Engineer: Let's start with how the starting design sits on its target, the DnaA domain-containing protein, a chromosomal replication initiator protein from bacteria.
Target: MNKITSSNQYFFNFQRDLNASLDNFYFSKKNEILKNELDLFINDTDAQNLFISGDKGQGKTFLLNCTLNHKNFSDKKCLYIDIENINDNVNVFNEIDSFSVICIDNIHCSTKDIEVELFNLVNKAFASNIKLLISSQLHISQLDLFPDLLSRIKQMNCFSIEQISDDEVDDVIDFMNLKLKLFFSKELIEDISKIVRRDISSIKELFVELEQFLYSEKKKPSKRTIMGFLKKRTNQ
Starting design: MELAEKIAEKLVEYLEELKEANPNHVYVLTIKVNGKSESYRVELLPDGSPEIAGYRFRIEDGELVSIEKLD

Here is the predicted structure of the unmutated complex.
Amino acid sequence: MNKITSSNQYFFNFQRDLNASLDNFYFSKKNEILKNELDLFINDTDAQNLFISGDKGQGKTFLLNCTLNHKNFSDKKCLYIDIENINDNVNVFNEIDSFSVICIDNIHCSTKDIEVELFNLVNKAFASNIKLLISSQLHISQLDLFPDLLSRIKQMNCFSIEQISDDEVDDVIDFMNLKLKLFFSKELIEDISKIVRRDISSIKELFVELEQFLYSEKKKPSKRTIMGFLKKRTNQ
Amino acid sequence: MELAEKIAEKLVEYLEELKEANPNHVYVLTIKVNGKSESYRVELLPDGSPEIAGYRFRIEDGELVSIEKLD
């Protein structure tokens, strides 16, 4: 018997989340300035290039994709590259002159060969007035990049995504409740808030799984069933 | 297996996403062959067919119907 498992030989990654929308991103009060700068980046042709850092799970990748999916960029030539997923594949950086917007996700994952290409890309983008949106898990002061590349990134408008506050967890849960039209009571929202992790990406992933579960049930499960489902996934 | 056939095997999993893709945007496809990562730009032709790694993958009615090597 010939068994072929594509998961061991082929990892297929369409690197862009086409369904990401700013309407579905919860902006903490702590991130109000970042929200305003993203609005300028989207709406103002002269806006500064942006560098966004933040811990894993704070929604950097989702936010970058939301930005590129904005209607103001629908008629623009845009490129999104996730450095974490390309390793040493430098060919994706060829011939960038025609782009209006280039988004580089996870620049902290760069190898030496990638850093050279990124330096050339950033220089070309500055010279040709191509908008840059760059992300990193590491703060700008912690990046270990080729000094000339780092110097160029430091010329950008640099922000960090702040983790949501403990007192915002209920609001994030209610945000997801409203967006997914789950019709949860205030009491259920409060109970869910007590068991979730305080990071936006984990909460979003949990609610995507919950929505699928509720859809498969064809009927409204009890509060006890919902809490049992959620507790199992949050205790990983 | 030829590169184009390997790309095609994975591309068919994303045909619905390609319908929603913005033809003005350029995407990146990453496949992993024998533990080594390979990444390619995905450029959409006016008819919505992707051009990847020097090949055109013609899609009709949600199905891949042909692969053409480009110059």
């Amino acid at each position: 018997m010939n068994k072929i498992t594509s998961s061991n030989q082929y990892f297929f990654n369409f690197q862009r989340d086409l369904n990401a929308s700013l309407d579905n991103f919860y902006f903490s009060k702590k991130n109000e300035i970042l929200k305003n700068e993203l609005d300028l980046f989207i709406n103002d042709t002269d806006a500064q290039n942006l560098f966004i850092s933040g811990d894993k799970g704070q929604g950097k990748t989702f936010l970058l994709n939301c930005t590129l999916n904005h209607k103001n960029f629908s008629d623009k030539k845009c490129l999104y590259i996730d450095i974490e997923n390309i390793n040493d594949n430098v060919n994706v950086f060829n011939e960038i002159d025609s782009f209006s917007v280039i988004c580089i996700d996870n620049i902290h994952c760069s190898t030496k060969d990638i850093e050279v290409e990124l330096f050339n890309l950033v220089n070309k983008a500055f010279a040709s007035n191509i908008k840059l949106l760059i992300s990193s898990q590491l703060h700008i002061s912690q990046l270990d990049l080729f000094p000339d590349l780092l110097s160029r990134i430091k010329q950008m408008n640099c922000f960090s995504i702040e983790q949501i506050s403990d007192d915002e967890v209920d609001d994030v849960i209610d945000f997801m409740n409203l967006k997914l039209k789950l019709f949860f009571s205030k009491e259920l929202i409060e109970d869910i808030s007590k068991i979730v992790r305080r990071d936006i990406s984990s909460i979003k992933e949990l609610f995507v799984e919950l929505e699928q579960f509720l859809y498969s049930e064809k009927k409204k499960p009890s509060k006890r069933t919902i809490m049992g489902f959620l507790k199992k996934r949050t205790n990983q | 297996m030829e590169l184009a056939e390997k790309i095609a095997e994975k591309l068919v999993e994303y045909l619905e996403e390609l319908k929603e893709a913005n033809p003005n945007h350029v995407y990146v496809l990453t496949i992993k062959v024998n533990g080594k990562s390979e990444s390619y730009r995905v450029e959409l032709l006016p008819d919505g067919s992707p051009e990847i790694a020097g090949y055109r993958f013609r899609i009709e009615d949600g199905e891949l119907v042909s692969i053409e090597k480009l110059d």

Analyst: The binder lies along an exposed strand of the target, residues Y10 to F14. Its own first strand pairs with that one: V28, T30 and K32 bond backbone to backbone with target Q15, N13 and F11. Its first helix covers the same stretch, with K6, K10, Y14 and L18 against target Y10, F12 and F14. The loop after the helix is mostly polar. There, N22 and N24 hydrogen-bond to the backbone of target S74, and H25 bonds to R16. On the second strand, R41 holds the backbone of target V92 and N94.

Engineer: How firm is all this?

Analyst: Every structure here is a computed model, and every gain, loss or lack of change is a computational estimate, not a measurement. Whether any of these designs really binds is unknown.

Engineer: Take the starting design as the baseline. The first variant is S37L/Y40E, two edits on the second strand. What happens?

Analyst: It ranks about the same, so the baseline stays. The binder's S37 uses its backbone, not its side chain, to bond with target N89. With leucine, that backbone bond moves to N87. Residue 40 barely meets target N91 and V92, as tyrosine or as glutamate. Neither original side chain seems to carry much of the interface, which probably explains the flat result.

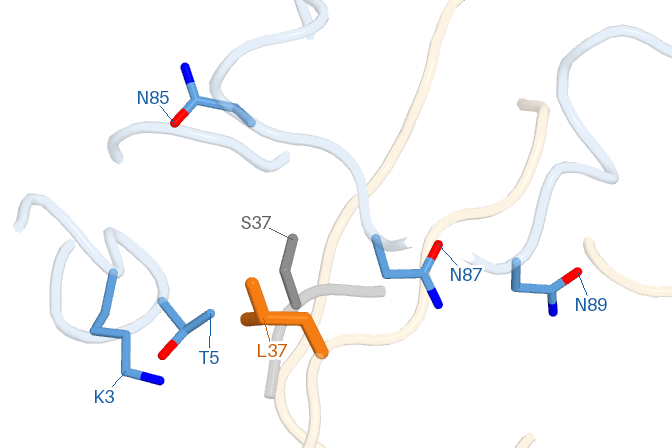
Close-up of S37L, with the old side chain in gray, the new one in orange and target residues K3, T5, N85, N87 and N89 in blue. Here and below, any dashes link polar atoms that lie close in one sampled model; a bond that most other predictions lack is treated as absent in the text.

Engineer: Now Y14F, in the middle of the helix. It removes only a hydroxyl. Does that matter?

Analyst: It is predicted to be harmless, no better and no worse, and the baseline is unchanged. Tyrosine rests on target F12 and F14, and phenylalanine does the same. The aromatic ring is probably what counts in this contact, and both residues have one.

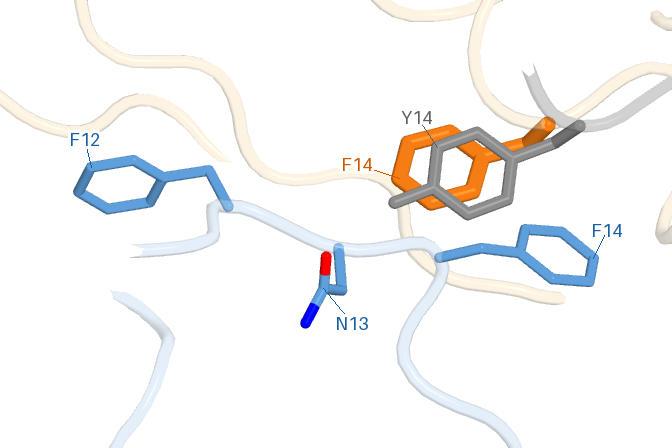
Close-up of Y14F beside target residues F12, N13 and F14.

Engineer: Next is E17V/T30S. One edit is on the helix, one turn from L18's end, and the other is on the first strand. Which way does it go?

Analyst: Neither way: the pair ranks level with the baseline and isn't kept. E17 only grazes target F14 and L18, whereas valine settles against both. S30 keeps T30's backbone pairing with target N13 and its bonds to Q15 and the backbone of N85, plausibly because serine also has a hydroxyl. Since the edits came together, a small effect of one could hide behind the other.

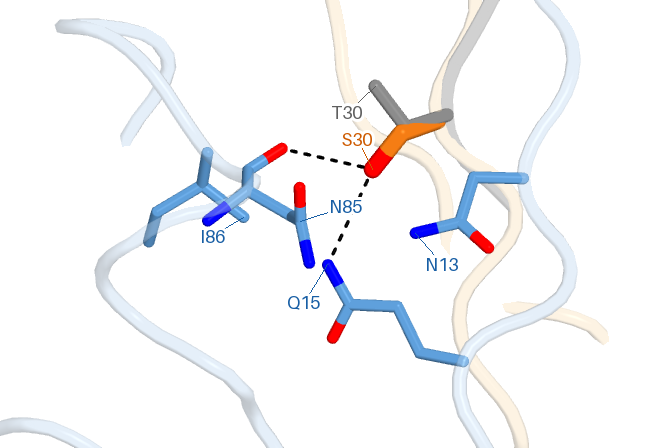
Close-up of T30S with target residues N13, Q15, N85 and I86.

Engineer: Then Y27H/L29Y. Position 27 is in the loop leading into the first strand, and 29 is on the strand itself. How does this variant fare?

Analyst: It is a poorer predicted binder, so the baseline stands. Y27 leans on target F14, R16 and L18, but histidine keeps only a light touch on R16. L29 packs against F12, and the tyrosine there finds no steady partner. The likely cost is lost hydrophobic contact, though the pair doesn't show which edit matters more.

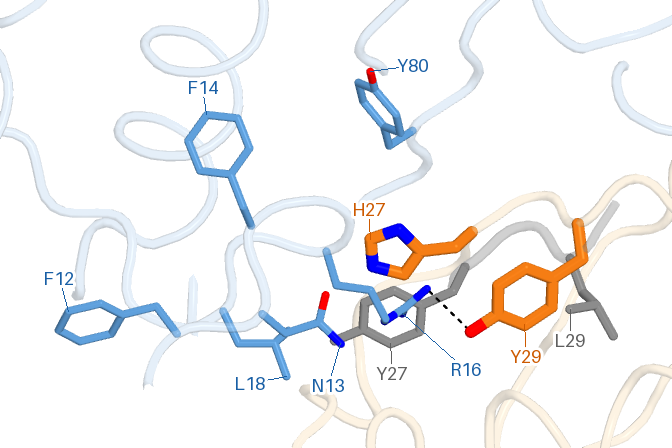
Close-up of Y27H and L29Y with target residues F12, N13, F14, R16, L18 and Y80.

Engineer: Back to position 14, this time with Y14K. That puts a charged chain where an aromatic ring was. Does the baseline survive?

Analyst: It does, because this variant ranks about the same. The lysine still lies on target F12 but gives up F14, while the binder's neighboring E17 picks up F14. Lysine's long carbon chain can probably cover part of an aromatic surface, so an aromatic residue doesn't look essential here.

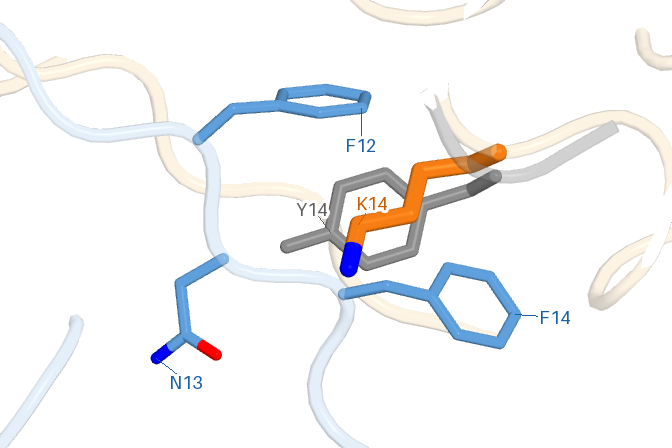
Close-up of Y14K with target residues F12, N13 and F14.

Engineer: Position 17 again, now as a single edit: E17Y. What does a large aromatic do there?

Analyst: It is expected to help, and E17Y joins the baseline. The glutamate was barely in contact. The tyrosine packs on target F14 and L18, and its side chain also hydrogen-bonds to the backbone of R16. Valine reached the same two residues without a gain, although it came with T30S. The tyrosine's extra size and its polar end may therefore both contribute.

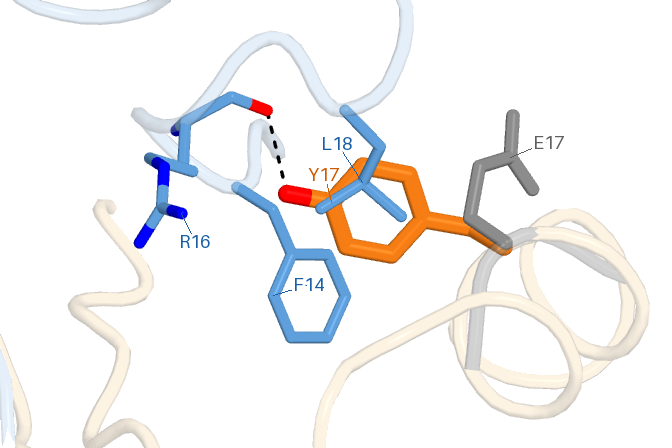
Close-up of E17Y with target residues F14, R16 and L18.

Engineer: On that new baseline, K6G/E38N changes the start of the helix and the second strand. What is the verdict?

Analyst: This one ranks worse and is dropped. K6 lies against target Y10, and glycine, with no side chain, can only brush Y10 and F12. Position 38 barely meets target N89 before or after. The contacts point toward K6G as the likelier problem, but no variant tests either edit alone.

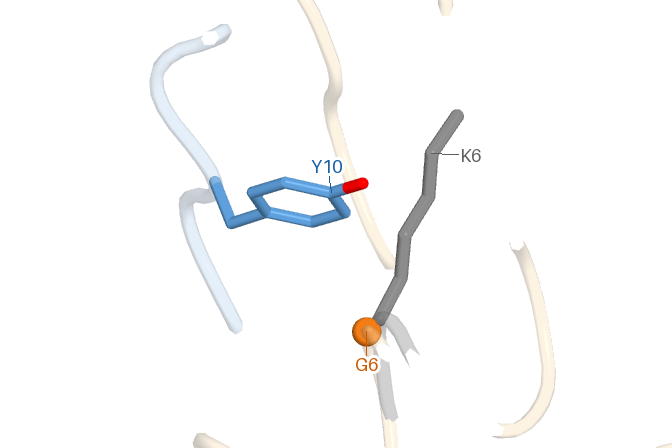
Close-up of K6G with target residue Y10.

Engineer: Y40E appeared earlier with a partner. What about Y40E alone?

Analyst: No real change is predicted, and the baseline stays put. Y40 just touches target V92, and the glutamate just touches N89. The simplest reading is that this side chain sits at the margin of the interface, so swapping an aromatic for a charge costs little.

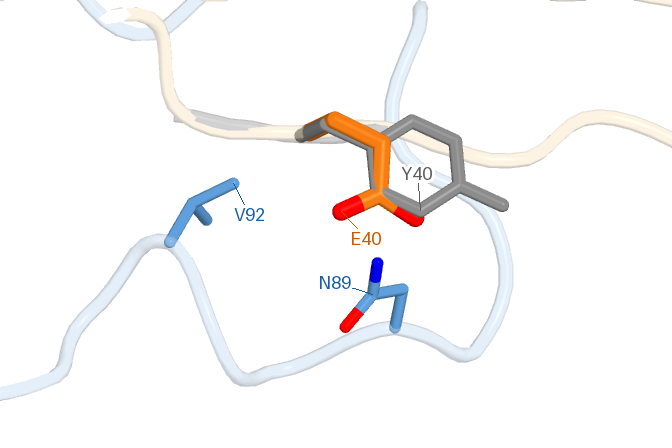
Close-up of Y40E with target residues N89 and V92.

Engineer: Now Y14F/Y27Q, which brings back the phenylalanine and adds a glutamine in the loop. Is it an improvement?

Analyst: Yes, it ranks better, and both edits are carried forward. F14 on the binder keeps the packing on target F12 and F14 but loses a side-chain bond to the backbone of F12. Q27 moves from target R16 and L18 to F14. At the start of the helix, E2 now bonds to target N8 and, with L3, packs on Y10. Y14F was neutral by itself on the starting design, so the gain may come from Y27Q or from the combination. The contacts don't settle which.

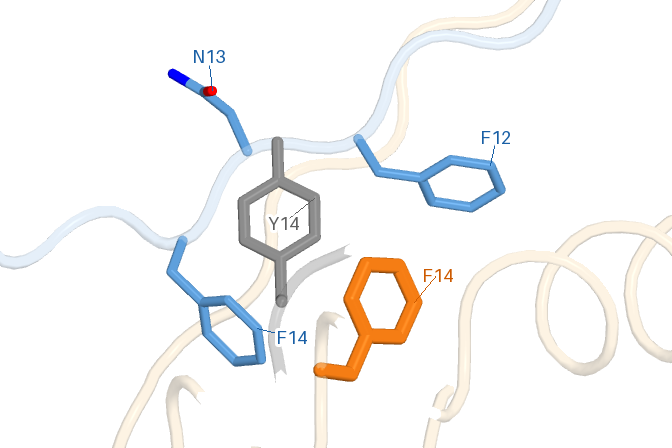
Close-up of Y14F with target residues F12, N13 and F14.

Engineer: With glutamine at 27 in the baseline, how does Q27P compare?

Analyst: It ranks far worse and is rejected. The proline still packs on target F14, so that contact doesn't explain the fall. Nearby, the binder's N22 and N24 lose their packing on target S74 and D75. Proline's rigid ring may not suit this loop, but that is only an inference.

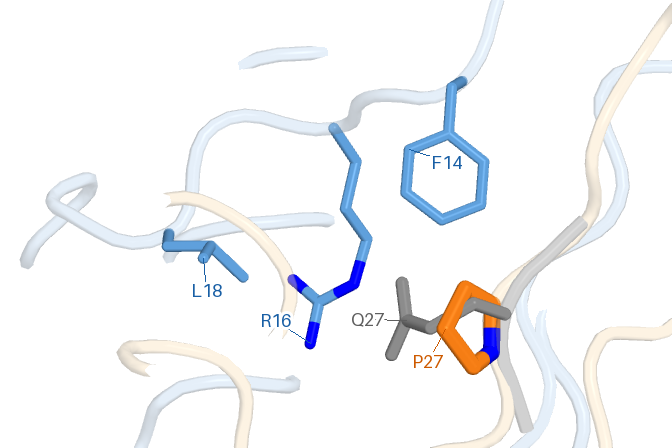
Close-up of Q27P with target residues F14, R16 and L18.

Engineer: E2A/Y40I pairs the start of the helix with that marginal position on the second strand. What is the prediction?

Analyst: It is predicted to be strongly harmful, so the baseline holds. E2 bonds to target N8 and packs on N8 and Y10, while alanine is too small to keep any steady contact. Y40 rests on N89, and isoleucine only grazes V92. The loss of E2's polar side chain is a reasonable suspect. Still, Y40I is never tried alone, so the blame can't be assigned.

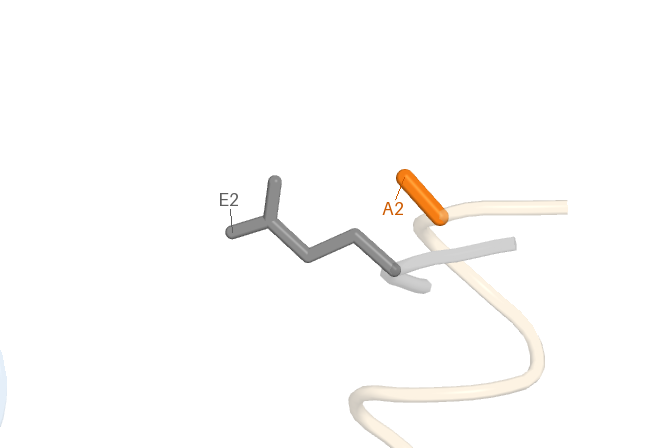
Close-up of E2A, with the old binder laid onto the new pose and no target residue near enough to be drawn.

Engineer: Y17K is a single edit at the position that gained a tyrosine. Can lysine stand in?

Analyst: Not according to the predictions: this is a far weaker predicted binder, and Y17 stays. Lysine loses the packing on target F14 and the bond to the backbone of R16, keeping only a faint touch on L18. With no other edit involved, the drop belongs to this swap. Losing the aromatic ring is the likely reason.

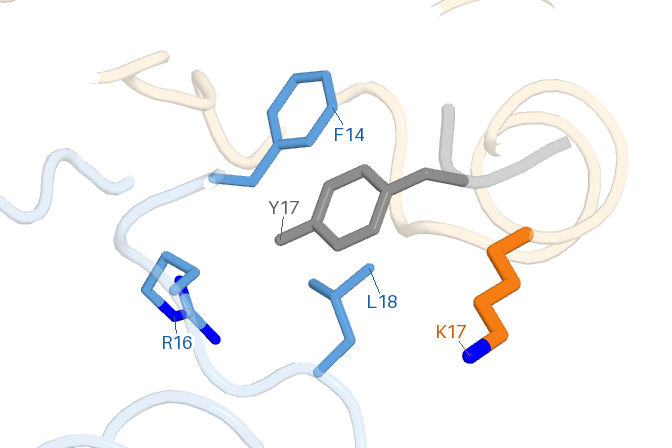
Close-up of Y17K with target residues F14, R16 and L18.

Engineer: And Y17K/R41L, which adds a change on the second strand?

Analyst: Also far worse than the baseline, which remains. K17 packs on target F14 this time but again lacks the bond to R16's backbone. R41 normally bonds to the backbone of target V92 and N94 and packs on V92 and F99. Leucine, which is nonpolar, keeps only the V92 packing. Since Y17K is already very harmful alone, this variant says little about R41L itself.

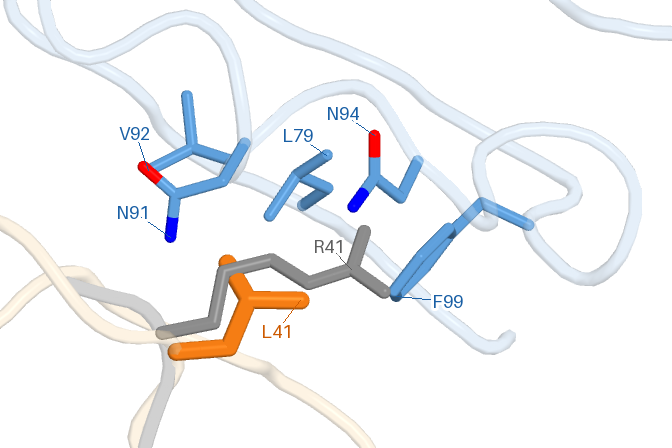
Close-up of R41L with target residues L79, N91, V92, N94 and F99.

Engineer: Then L18F/I31D, one edit at the end of the helix and one on the first strand. How does it rank?

Analyst: Far below the baseline, so neither edit is kept. The binder's F18 still packs on target F14, as L18 does. D31 still lies near F12, but a charged side chain is a poor match for an aromatic surface, which may be the main cost. E2 and L3 also lose their contacts with N8 and Y10. The two edits aren't separated.

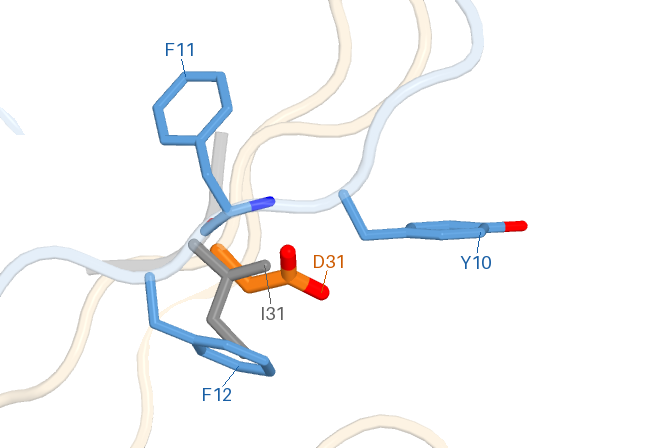
Close-up of I31D with target residues Y10, F11 and F12.

Engineer: L29T/S39Y puts a small polar residue on the first strand and a bulky one on the second. Help or hurt?

Analyst: It is expected to hurt badly, and the baseline is unchanged. L29 packs on target F12, N13 and F14. Threonine keeps F14 and gains a bond to the backbone of N13, but loses the rest. S39 bonds to Q15 and to the backbone of N85, and its own backbone bonds to N89. Tyrosine leaves only a slight touch on N89, perhaps because it is too large for the spot. Either edit could be responsible.

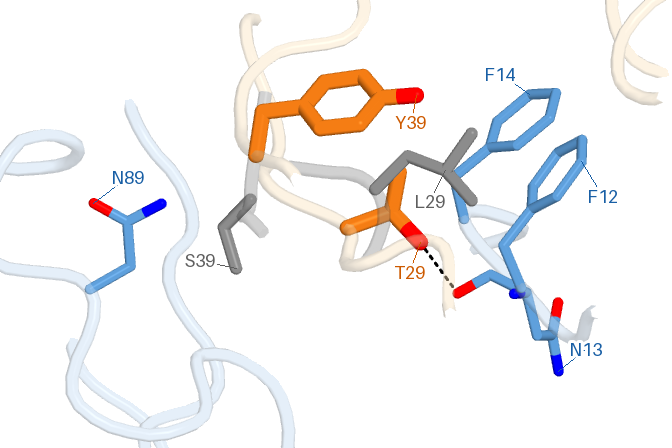
Close-up of L29T and S39Y, with the old binder laid onto the new pose and target residues F12, N13, F14 and N89.

Engineer: K6E reverses the charge at the start of the helix. Does the sign matter?

Analyst: Apparently not, as the variant ranks about the same and the baseline keeps its lysine. Both side chains pack on target Y10 and F12. Those aromatic rings carry no net charge, so a long chain of either sign probably serves.

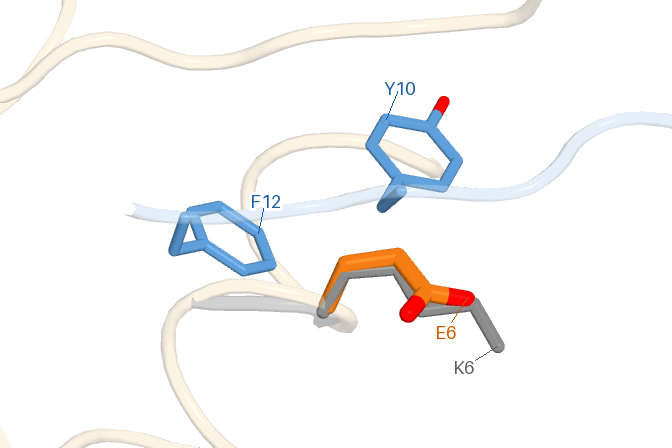
Close-up of K6E with target residues Y10 and F12.

Engineer: L18V/E38H trims the end of the helix and removes a negative charge from the second strand. Where does it land?

Analyst: It is a much poorer predicted binder and is set aside. Valine, shorter than leucine, has no steady contact where L18 packed on target F14. E38 sits uncomfortably close to the like-charged D88, yet its side chain bonds to the backbone of D88 and N89. Histidine only brushes N89. Both changes lose contact, and their shares can't be told apart.

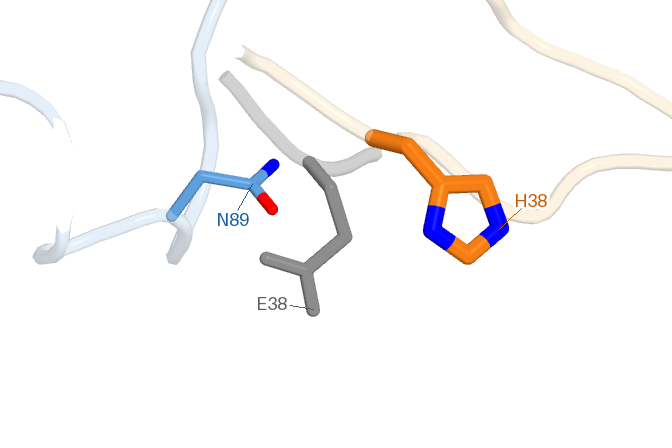
Close-up of E38H, with the old binder laid onto the new pose and target residue N89.

Engineer: What about K6M/Y17D, two edits on the helix?

Analyst: This variant ranks far worse, and the baseline stands. Methionine keeps target Y10 but loses F12. Aspartate, small and charged, loses F14 and the bond to R16's backbone, leaving a weak touch on L18. The result fits the harm seen with Y17K, although K6M could add to it.

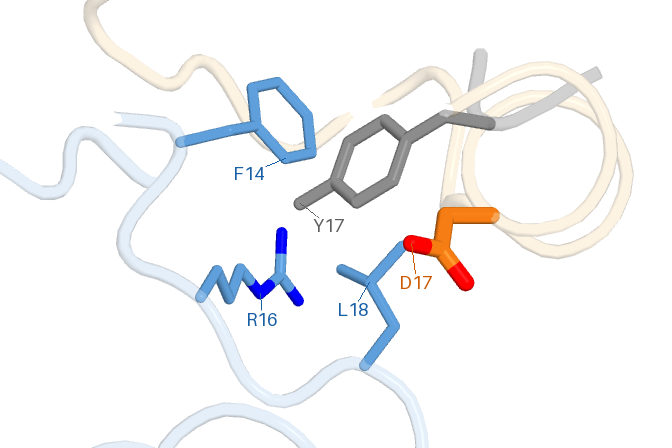
Close-up of Y17D with target residues F14, R16 and L18.

Engineer: Which design is best overall, then?

Analyst: The baseline that carries Y14F, E17Y and Y27Q. It is predicted to be a far stronger binder than the starting design.
Final design: MELAEKIAEKLVEFLEYLKEANPNHVQVLTIKVNGKSESYRVELLPDGSPEIAGYRFRIEDGELVSIEKLD

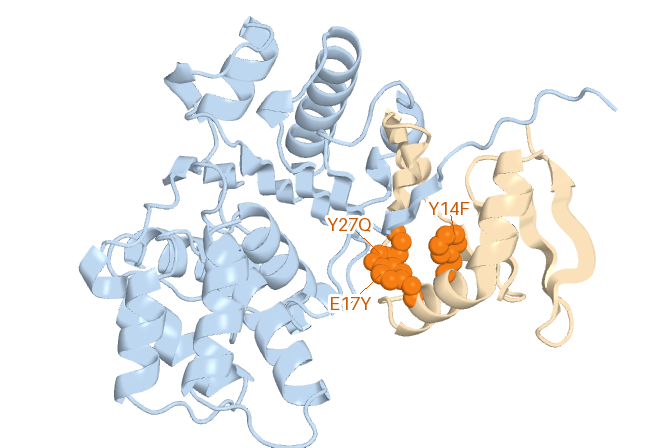
The whole final complex, with the target in pale blue, the binder in pale orange and the side chains that differ from the start as orange spheres.

Engineer: So what does this target want from a binder?

Analyst: The predictions favor a binder whose strand pairs with the target's exposed strand while its helix covers the aromatic residues Y10, F12 and F14. Position 17 gives the clearest lesson. It favors tyrosine, which combines a large ring with a polar end, and lysine there is strongly disfavored.

Positions 18, 29 and 31 appear to want hydrophobic side chains, with leucine or isoleucine the safe choice. Every variant that changed them ranked lower, but always with a second edit. Position 14 is more forgiving: on the starting design, tyrosine, phenylalanine and lysine come out level. Position 6 accepts a long chain of either charge, while glycine is a risk.

In the loop, glutamine at 27 belongs to the best design, and proline should be avoided. At the edges, polar side chains at 2, 38, 39 and 41 bond to the target, so keeping them is prudent, though none was tested alone. Position 40 tolerates glutamate, and S37L and T30S did no visible harm in their pairs.

The general advice is to cover the aromatic strand with well-fitted hydrophobic and aromatic side chains, keep the polar contacts around it, and avoid putting small or charged residues where a large side chain does the packing.